Nanobody variants against Nocardia RNA polymerase subunit beta

The target was DNA-directed RNA polymerase subunit beta from Nocardia.

Target sequence, possibly a single domain: MSIDCAAYGIQQTPGRETHFSATRSAASTRYVGTYRSDHGLPAEIDPATGRVAIRAGAIVGFMVPAALGARLRAALERAGEGGGPILAHTRSQTWTFLAQRDSSTDDITARTRRWWRARVSVLTANALIGLPCAGTIDAGRRVWIVAPHSCLRPATSTVIAALDEILSEGMAQ

Starting nanobody, numbered sequentially along the chain: QLQLVESGGGLVQAGGSMRLSCAASRNIGSLIMGWHRQAPGKQRELVAKIVGDSTYYADSVKGRFTISRDNTKNTVYLQMNSLKVEDTAVYYCAAFSFLESQWYWGQGTQVTVSS

In silico complex, binder last:
Amino acid sequence: MSIDCAAYGIQQTPGRETHFSATRSAASTRYVGTYRSDHGLPAEIDPATGRVAIRAGAIVGFMVPAALGARLRAALERAGEGGGPILAHTRSQTWTFLAQRDSSTDDITARTRRWWRARVSVLTANALIGLPCAGTIDAGRRVWIVAPHSCLRPATSTVIAALDEILSEGMAQ
Amino acid sequence: QLQLVESGGGLVQAGGSMRLSCAASRNIGSLIMGWHRQAPGKQRELVAKIVGDSTYYADSVKGRFTISRDNTKNTVYLQMNSLKVEDTAVYYCAAFSFLESQWYWGQGTQVTVSS
């Protein structure tokens, strides 16, 4: 298991911490460390806001309404693909599934257009995905529905396959 | 209901090659498709899987086995090269349907690698 975390880990850049934004806190620094070392999440402190976040790229975020999220979570679990990180945006009733990218940009883009009516958004192309960080101004705005407990995540191809089936099943009657 | 029928197994010398096929009774484009194997007295293990264009392989078969599929024929293949005696097992085609939230299994095909 530790091998997978190392494969997803952020390279340790030698140098001074002064490259970070002036808006840092001890809590944010601790959370970045934990997310990187324990879970292979390439967390950083967003210099514009001071928030702990990852930039989508190798990791893709699937934002879905909470009700669809519950269905997606159950489907992934039954497929043997469960246990990956799922965060909630507490004010909007929106869940974000973090997935490991193995799909082309074209496949993802095509799905985003198809899924718009279901209010599914896919975070790619360097978009920031905020992570929970207790003890900061953002505490409570984002919480884990399923907290990371390893560095394993479902592949984007798996999440796409699940969403395609779930969202189209009512039409196949 | 999804029916899976494997074919292509048999006896082969170590170092040889063999291709397994799995015919599905319906479209497989949105399914997780895979090959598992079970040697005598051992637990069934995943060998390879394919979702869309993405593939996964167990460490023990990487570089030697290739999973592929032809969606127009509803068929999944496992090309096995550089076969070893330890590859001897019953090989099962498997599929997971998100629509039905369940796994489907073929009957299995025996692969025997002799030294």
């Amino acid at each position: 298991m530790s091998i997978d975390c190392a494969a997803y880990g952020i390279q340790q850049t030698p140098g001074r911490e002064t490259h970070f934004s002036a808006t840092r806190s001890a809590a944010s620094t601790r959370y970045v460390g934990t997310y990187r070392s324990d879970h292979g999440l390439p967390a950083e402190i967003d210099p514009a806001t001071g928030r702990v976040a990852i930039r989508a790229g190798a990791i893709v975020g699937f934002m879905v309404p909470a009700a669809l999220g519950a269905r997606l979570r159950a489907a992934l679990e039954r497929a043997g693909e469960g246990g990956g990180p799922i965060l909630a945006h507490t004010r909007s009733q929106t869940w974000t599934f973090l997935a490991q990218r193995d799909s082309s940009t074209d496949d993802i883009t095509a799905r985003t257009r198809r899924w718009w009516r279901a209010r599914v958004s896919v975070l790619t192309a360097n978009a920031l995905i905020g992570l929970p960080c207790a003890g900061t101004i953002d505490a409570g705005r984002r919480v884990w529905i399923v907290a990371p407990h390893s560095c394993l995540r479902p592949a984007t191809s798996t999440v796409i396959a699940a969403l395609d089936e779930i969202l189209s099943e009512g039409m196949a009657q | 209901q999804l029916q899976l029928v494997e074919s292509g197994g048999g006896l082969v010398q170590a170092g040889g090659s063999m291709r397994l096929s799995c015919a599905a009774s319906r479209n497989i484009g949105s399914l997780i498709m895979g090959w598992h194997r079970q040697a005598p007295g051992k637990q069934r293990e995943l060998v390879a899987k394919i979702v869309g264009d993405s593939t996964y392989y167990a460490d023990s078969v990487k570089g030697r086995f290739t999973i592929s599929r032809d969606n127009t024929k509803n068929t999944v293949y496992l090309q096995m090269n550089s076969l070893k005696v330890e590859d001897t097992a019953v090989y099962y085609c498997a599929a997971f349907s998100f629509l039905e939230s369940q796994w489907y299994w073929g009957q299995g095909t025996q692969v025997t690698v002799s030294s």

All structures and binding outcomes here come from computation, with no measurement behind them.

The first design combined L31H in the nanobody's CDR1 with S101G in CDR3, and its predicted binding was stronger than that of the start. Neither leucine nor histidine at 31 had a steady contact with the target. S101 had rested against the target's helical residue R78, which glycine only grazed, and the binder's S54 lost its packing against target D102. These contacts did not explain the gain, and neither change could be credited alone. The design became the current lead.

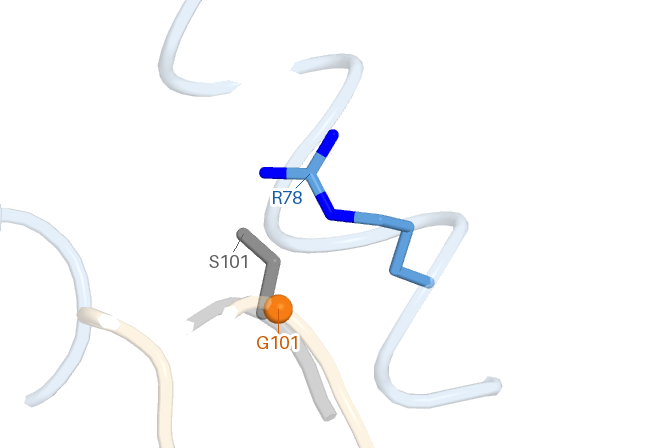
S101G beside target R78, with the old side chain in gray, the new residue in orange and the target in blue. These views use one predicted model apiece and draw its polar contacts as dashes; the text counts only contacts that most of the models share.

The next design added S54L in CDR2 and W103M in CDR3, and predicted binding was far weaker. In the current lead, S54 made hydrogen bonds to both the backbone and the side chain of D102 in a target loop, while W103 brushed target R78 and A79. The variant could not be placed reliably on the target. Losing either the serine hydroxyl or the broad indole ring might have been responsible, and both changes were dropped.

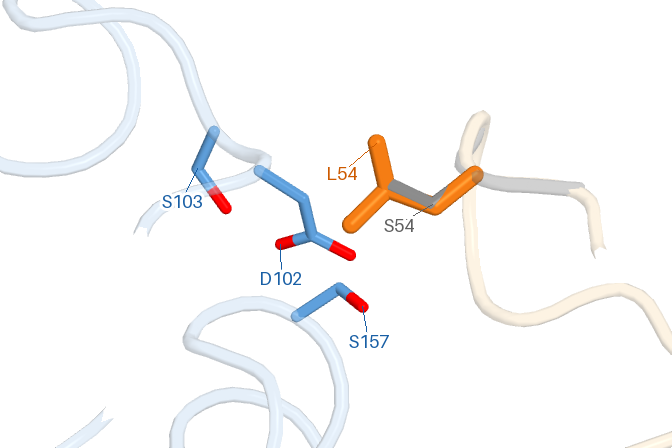
S54L laid onto the earlier design's pose, with target D102, S103 and S157.

W103S, made alone, also left predicted binding far weaker than in the current lead. Again there was no trustworthy bound arrangement. Although the tryptophan touched target R78 and A79 only lightly, a small polar residue could not stand in for it. The ring may have covered the end of that helix or supported the base of CDR3, a role that target contacts would not reveal.

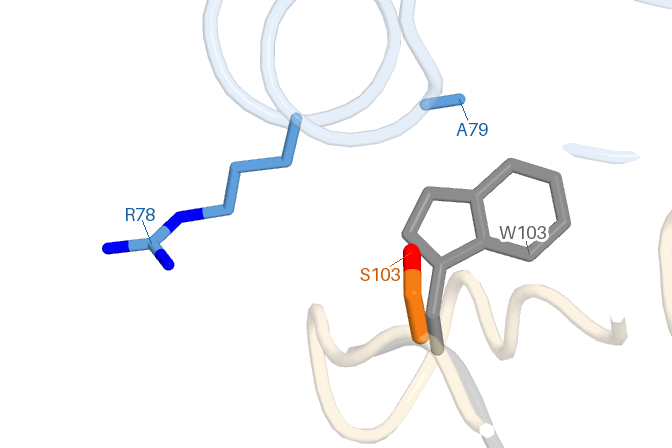
W103S with target R78 and A79.

Pairing F98Y with G101L in CDR3 weakened predicted binding sharply. F98 had lain between two target helices, against A75 and A79 on one side and A161, A162 and E165 on the other, whereas G101 hardly reached R78. An alanine-rich surface suits a nonpolar ring and offers little to a tyrosine hydroxyl. However, the variant had no dependable pose, and the effect of the hydroxyl could not be separated from that of the added leucine.

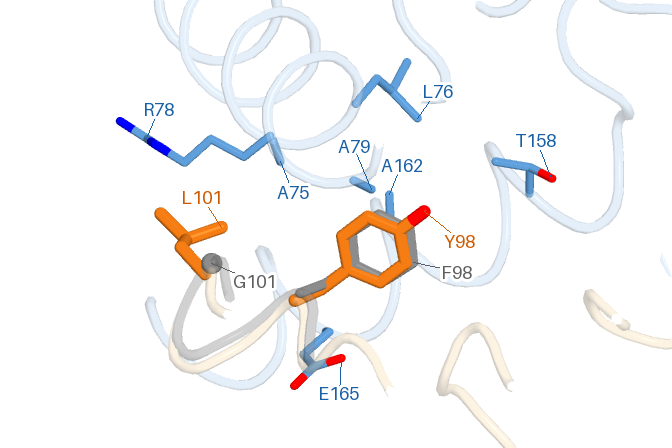
F98Y and G101L among target A75, L76, R78, A79, T158, A162 and E165.

With the single change S54R, predicted binding fell far below that of the current lead. Arginine kept the hydrogen bond to the backbone of target D102 and leaned against that residue, but the serine's bond to the side chain was gone. No salt bridge replaced it, despite the opposite charges. So modest a difference in contacts did not readily account for so large a loss, and serine stayed.

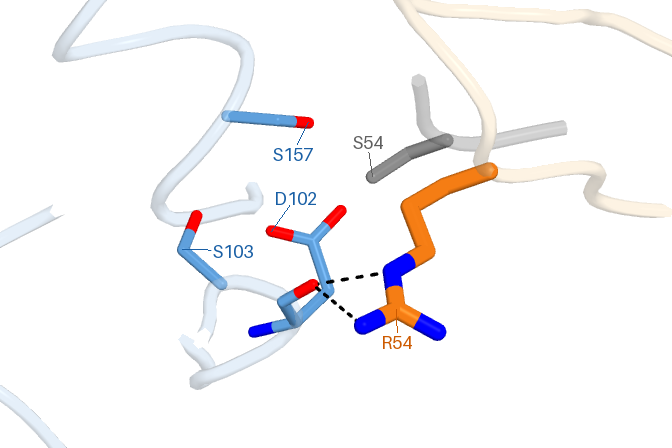
S54R near target D102, S103 and S157.

S30N in CDR1 and L99R in CDR3 came together, and the design was predicted to bind more strongly. Like the serine before it, N30 hydrogen-bonded to target E165, and it also reached A161, touching it and bonding to its backbone. L99 had lain against target E165 and E169, whereas arginine formed a salt bridge with E165. The binder's S54 meanwhile lost its bond to the D102 backbone. Both new side chains were reasonable partners for an acidic helix, but this comparison could not assign the gain to either. Both were carried forward in the current lead.

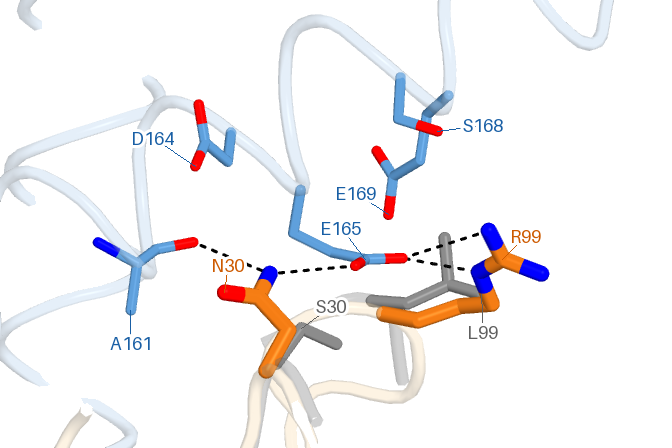
L99R and S30N with target A161, D164, E165, S168 and E169.

F96V, near the beginning of CDR3, made predicted binding much weaker. The phenylalanine had pressed against target R78 and A79, and with valine no convincing complex emerged. Valine is also hydrophobic, so the position probably needed the reach or flat face of the ring as well. F96 was retained.

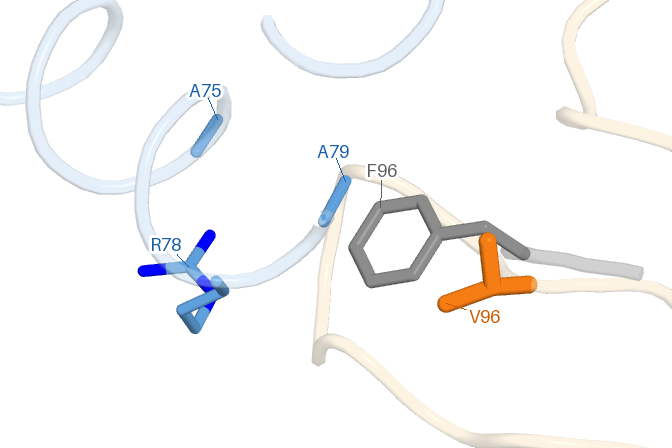
F96V facing target A75, R78 and A79.

G101V was tried on its own and strengthened predicted binding. Where glycine had only skimmed target R78, valine sat against both A75 and R78, and its backbone made a hydrogen bond to R78. The neighbouring binder residue F98 gave up its contact with A79. A compact, branched side chain probably filled space along the helix, and it may also have made CDR3 less flexible than glycine did. This design became the current lead, carrying N30, H31, R99 and V101.

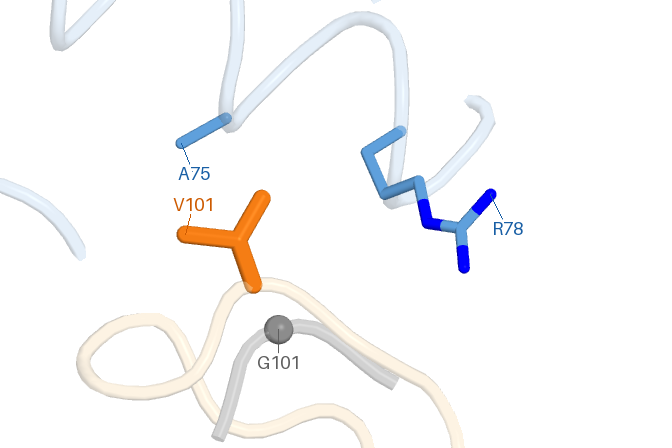
G101V with target A75 and R78.

R99L restored the starting residue at that position, and predicted binding was essentially unchanged. In the current lead, R99 lay along target E165 and E169, with a salt bridge to E165 and a hydrogen bond to S168. Leucine kept the packing and lost both polar interactions. Elsewhere, binder F96 gained contact with target A75, and V101 lost its backbone bond to R78. The salt bridge therefore looked dispensable, perhaps because a charge pair near solvent gains little over being hydrated. The current lead kept its arginine.

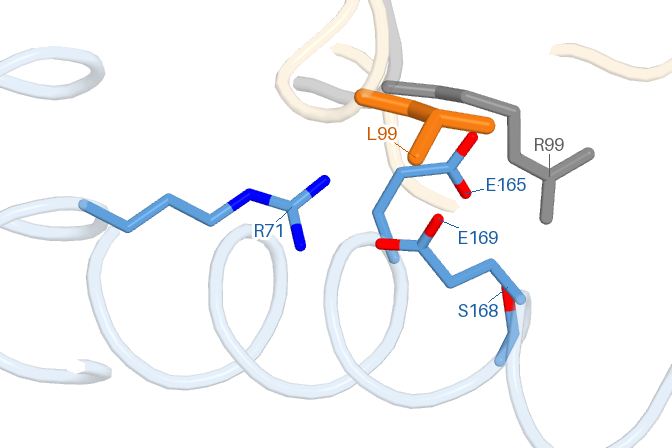
R99L with target R71, E165, S168 and E169.

A design with Y56H in CDR2 and R99S was predicted to bind about as well as the current lead. Y56 had only glancing contact with target D102 and A155, and histidine had none that persisted. Serine at 99 still touched E165 and E169, with a hydrogen bond to E165 in place of the salt bridge. Binder F96 picked up target A75, while the hydrogen bonds from N30 to E165 and from V101 to R78 disappeared, as did V51's contact with target S157. Neither change was kept.

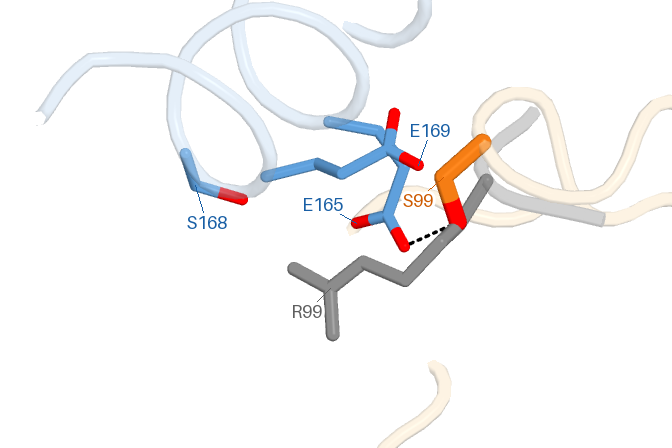
R99S with target E165, S168 and E169.

S54Y together with R99H made no appreciable difference to predicted binding. Tyrosine traded the serine's hydrogen bonds to target D102 for packing against D102 and A155, and histidine retained only the arginine's contact with E169. The binder's I32 now met target E81, and F98 regained A79. New packing may have offset the lost polar interactions, or those interactions may have contributed little to begin with. The current lead stood.

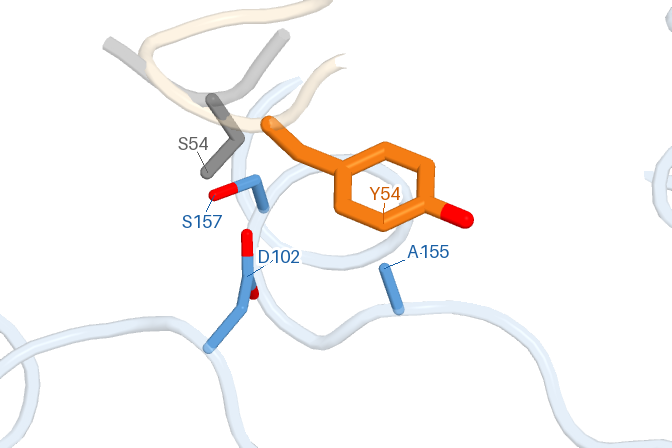
S54Y beside target D102, A155 and S157.

When Y56R and R99K were combined, predicted binding again stayed level. Arginine at 56 found no steady partner in place of the tyrosine's faint contacts. Lysine at 99 preserved the positive charge but simply rested against target E165 without a salt bridge, and binder V101 lost its backbone bond to R78. Conserving a charge did not conserve its interaction, and the pair was not carried forward.

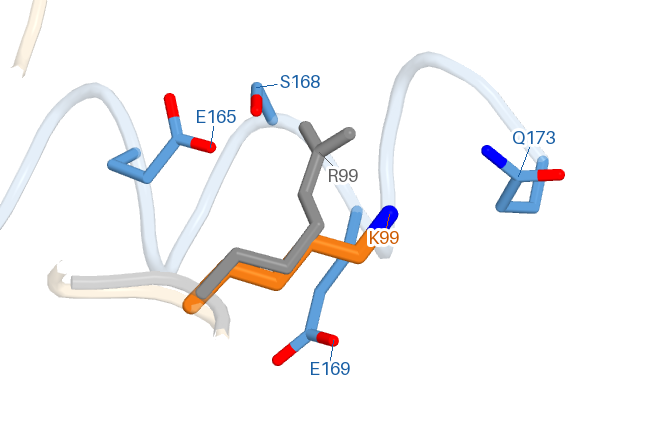
R99K with target E165, S168, E169 and Q173.

Y56A with F98Y gave far weaker predicted binding. Alanine at 56 made no lasting contact, while Y98 kept the phenylalanine's target neighbours A75, A161, A162 and E165 and added L76 and A79. Touching more of the target was thus no guarantee of a better fit. Position 56 had accepted other residues, and both designs containing F98Y had fared badly, so the likelier cause was the cost of burying a hydroxyl in a nonpolar patch. That remained an inference, because F98Y was not tested alone.

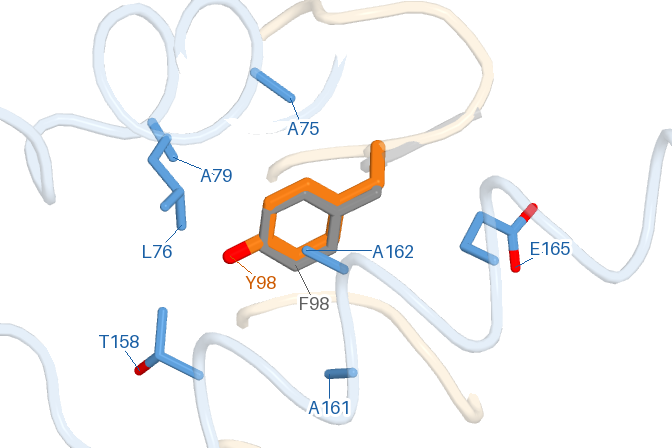
F98Y among target A75, L76, A79, T158, A161, A162 and E165.

S54R was then made in the current lead, and this time predicted binding was about the same. As before, arginine kept the bond to the backbone of target D102 and lost the one to its side chain, but it now lay against S157 as well as D102. Binder F96 gained target A75, and R99 bonded to the E165 backbone. In exchange, V51 left S157, and the N30 and V101 hydrogen bonds to E165 and R78 were lost. The same change had been very costly before N30, R99 and V101 were present, suggesting that a better-anchored interface could absorb it. It was not adopted.

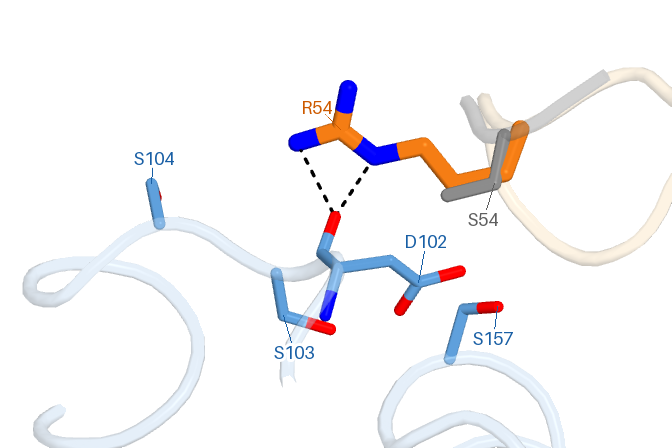
S54R with target D102, S103, S104 and S157.

The combination of Y56R and W103Y roughly matched the current lead in predicted binding. W103 had covered target A79 and hydrogen-bonded to the backbone of R78. Tyrosine also covered A79 and bonded to that residue's backbone instead. Here R56 formed a salt bridge with target E81, while the N30 and V101 hydrogen bonds and V51's contact with S157 dropped out. Set beside W103S, this suggested that another aromatic hydrogen-bond donor could serve at 103, although the new salt bridge may have hidden a cost. Neither change was retained.

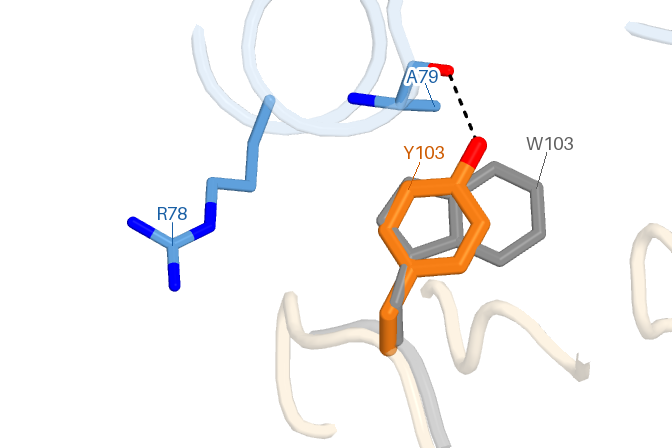
W103Y with target R78 and A79.

R99S by itself left predicted binding neither clearly stronger nor weaker. Serine touched target E165 and hydrogen-bonded to it, giving up the salt bridge and the contacts with S168 and E169. Binder F96 again gained A75, and N30 and V101 lost their bonds to E165 and R78. Along with R99L, this indicated that position 99 needed neither a charge nor a long side chain in this background.

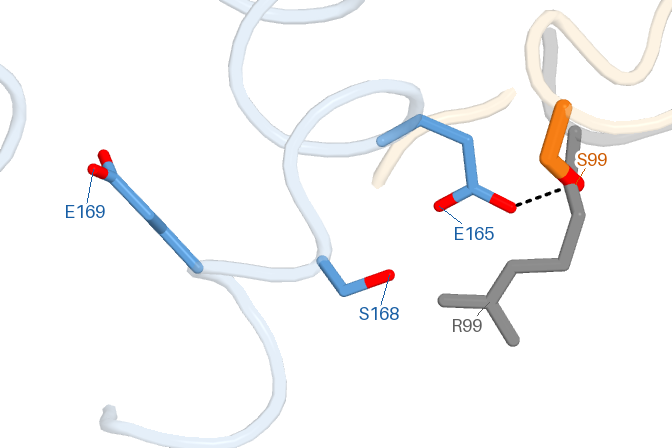
R99S beside target E165, S168 and E169.

With Y56E and R99S together, predicted binding remained comparable to that of the current lead. Glutamate had no stable target contact, and serine again touched and bonded to E165. Binder F96 gained target A75, N30 lost its bond to E165, and V51 lost contact with S157. Designs with either charge at 56 had now been tolerated, as one would expect at the rim of an interface. The current lead was unchanged.

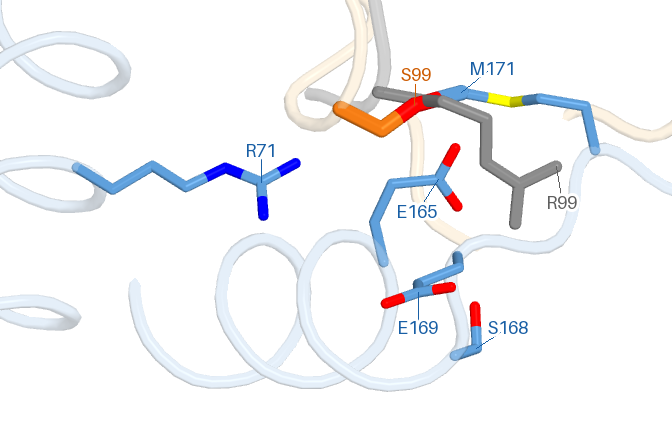
R99S with target R71, E165, S168, E169 and M171.

The best design overall was the one that introduced G101V. It differed from the start by S30N, L31H, L99R and S101V, with far stronger predicted binding and a confidently modelled interface.

Its sequence was: QLQLVESGGGLVQAGGSMRLSCAASRNIGNHIMGWHRQAPGKQRELVAKIVGDSTYYADSVKGRFTISRDNTKNTVYLQMNSLKVEDTAVYYCAAFSFREVQWYWGQGTQVTVSS

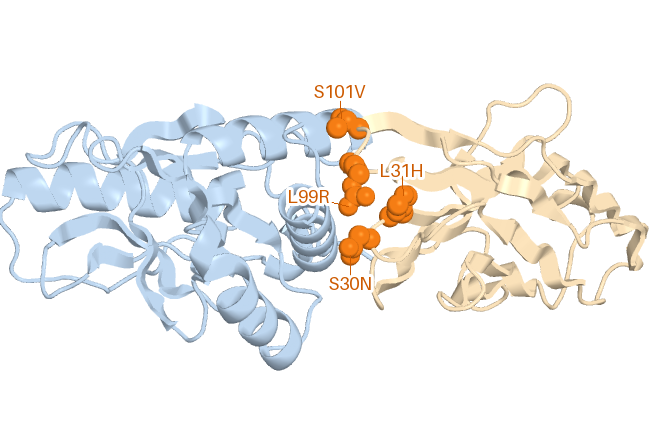
The whole final complex, with the target in pale blue, the binder in pale orange and the side chains that differ from the start as orange spheres.

Against this target, the predictions favored a binder whose CDR3 laid aromatic and compact nonpolar side chains across the helices bearing A75, R78 and A79 and A161, A162 and E165. That meant phenylalanine at binder positions 96 and 98, valine at 101, and tryptophan or possibly tyrosine at 103. Around this core, N30 offered a hydrogen bond to target E165, though its benefit, like that of H31, was never isolated. Binder K49 paired with target E81, V51 met S157, and D53 sat close to the like-charged D107, but none of these was varied.

The predictions allowed considerable freedom at binder positions 99 and 56. At 54 they made serine, bonded to target D102, the safest choice, since tolerance of a larger residue depended on the rest of the design. They argued most clearly against shrinking the rings at 96 or 103 and, less directly, against putting a hydroxyl on the ring at 98.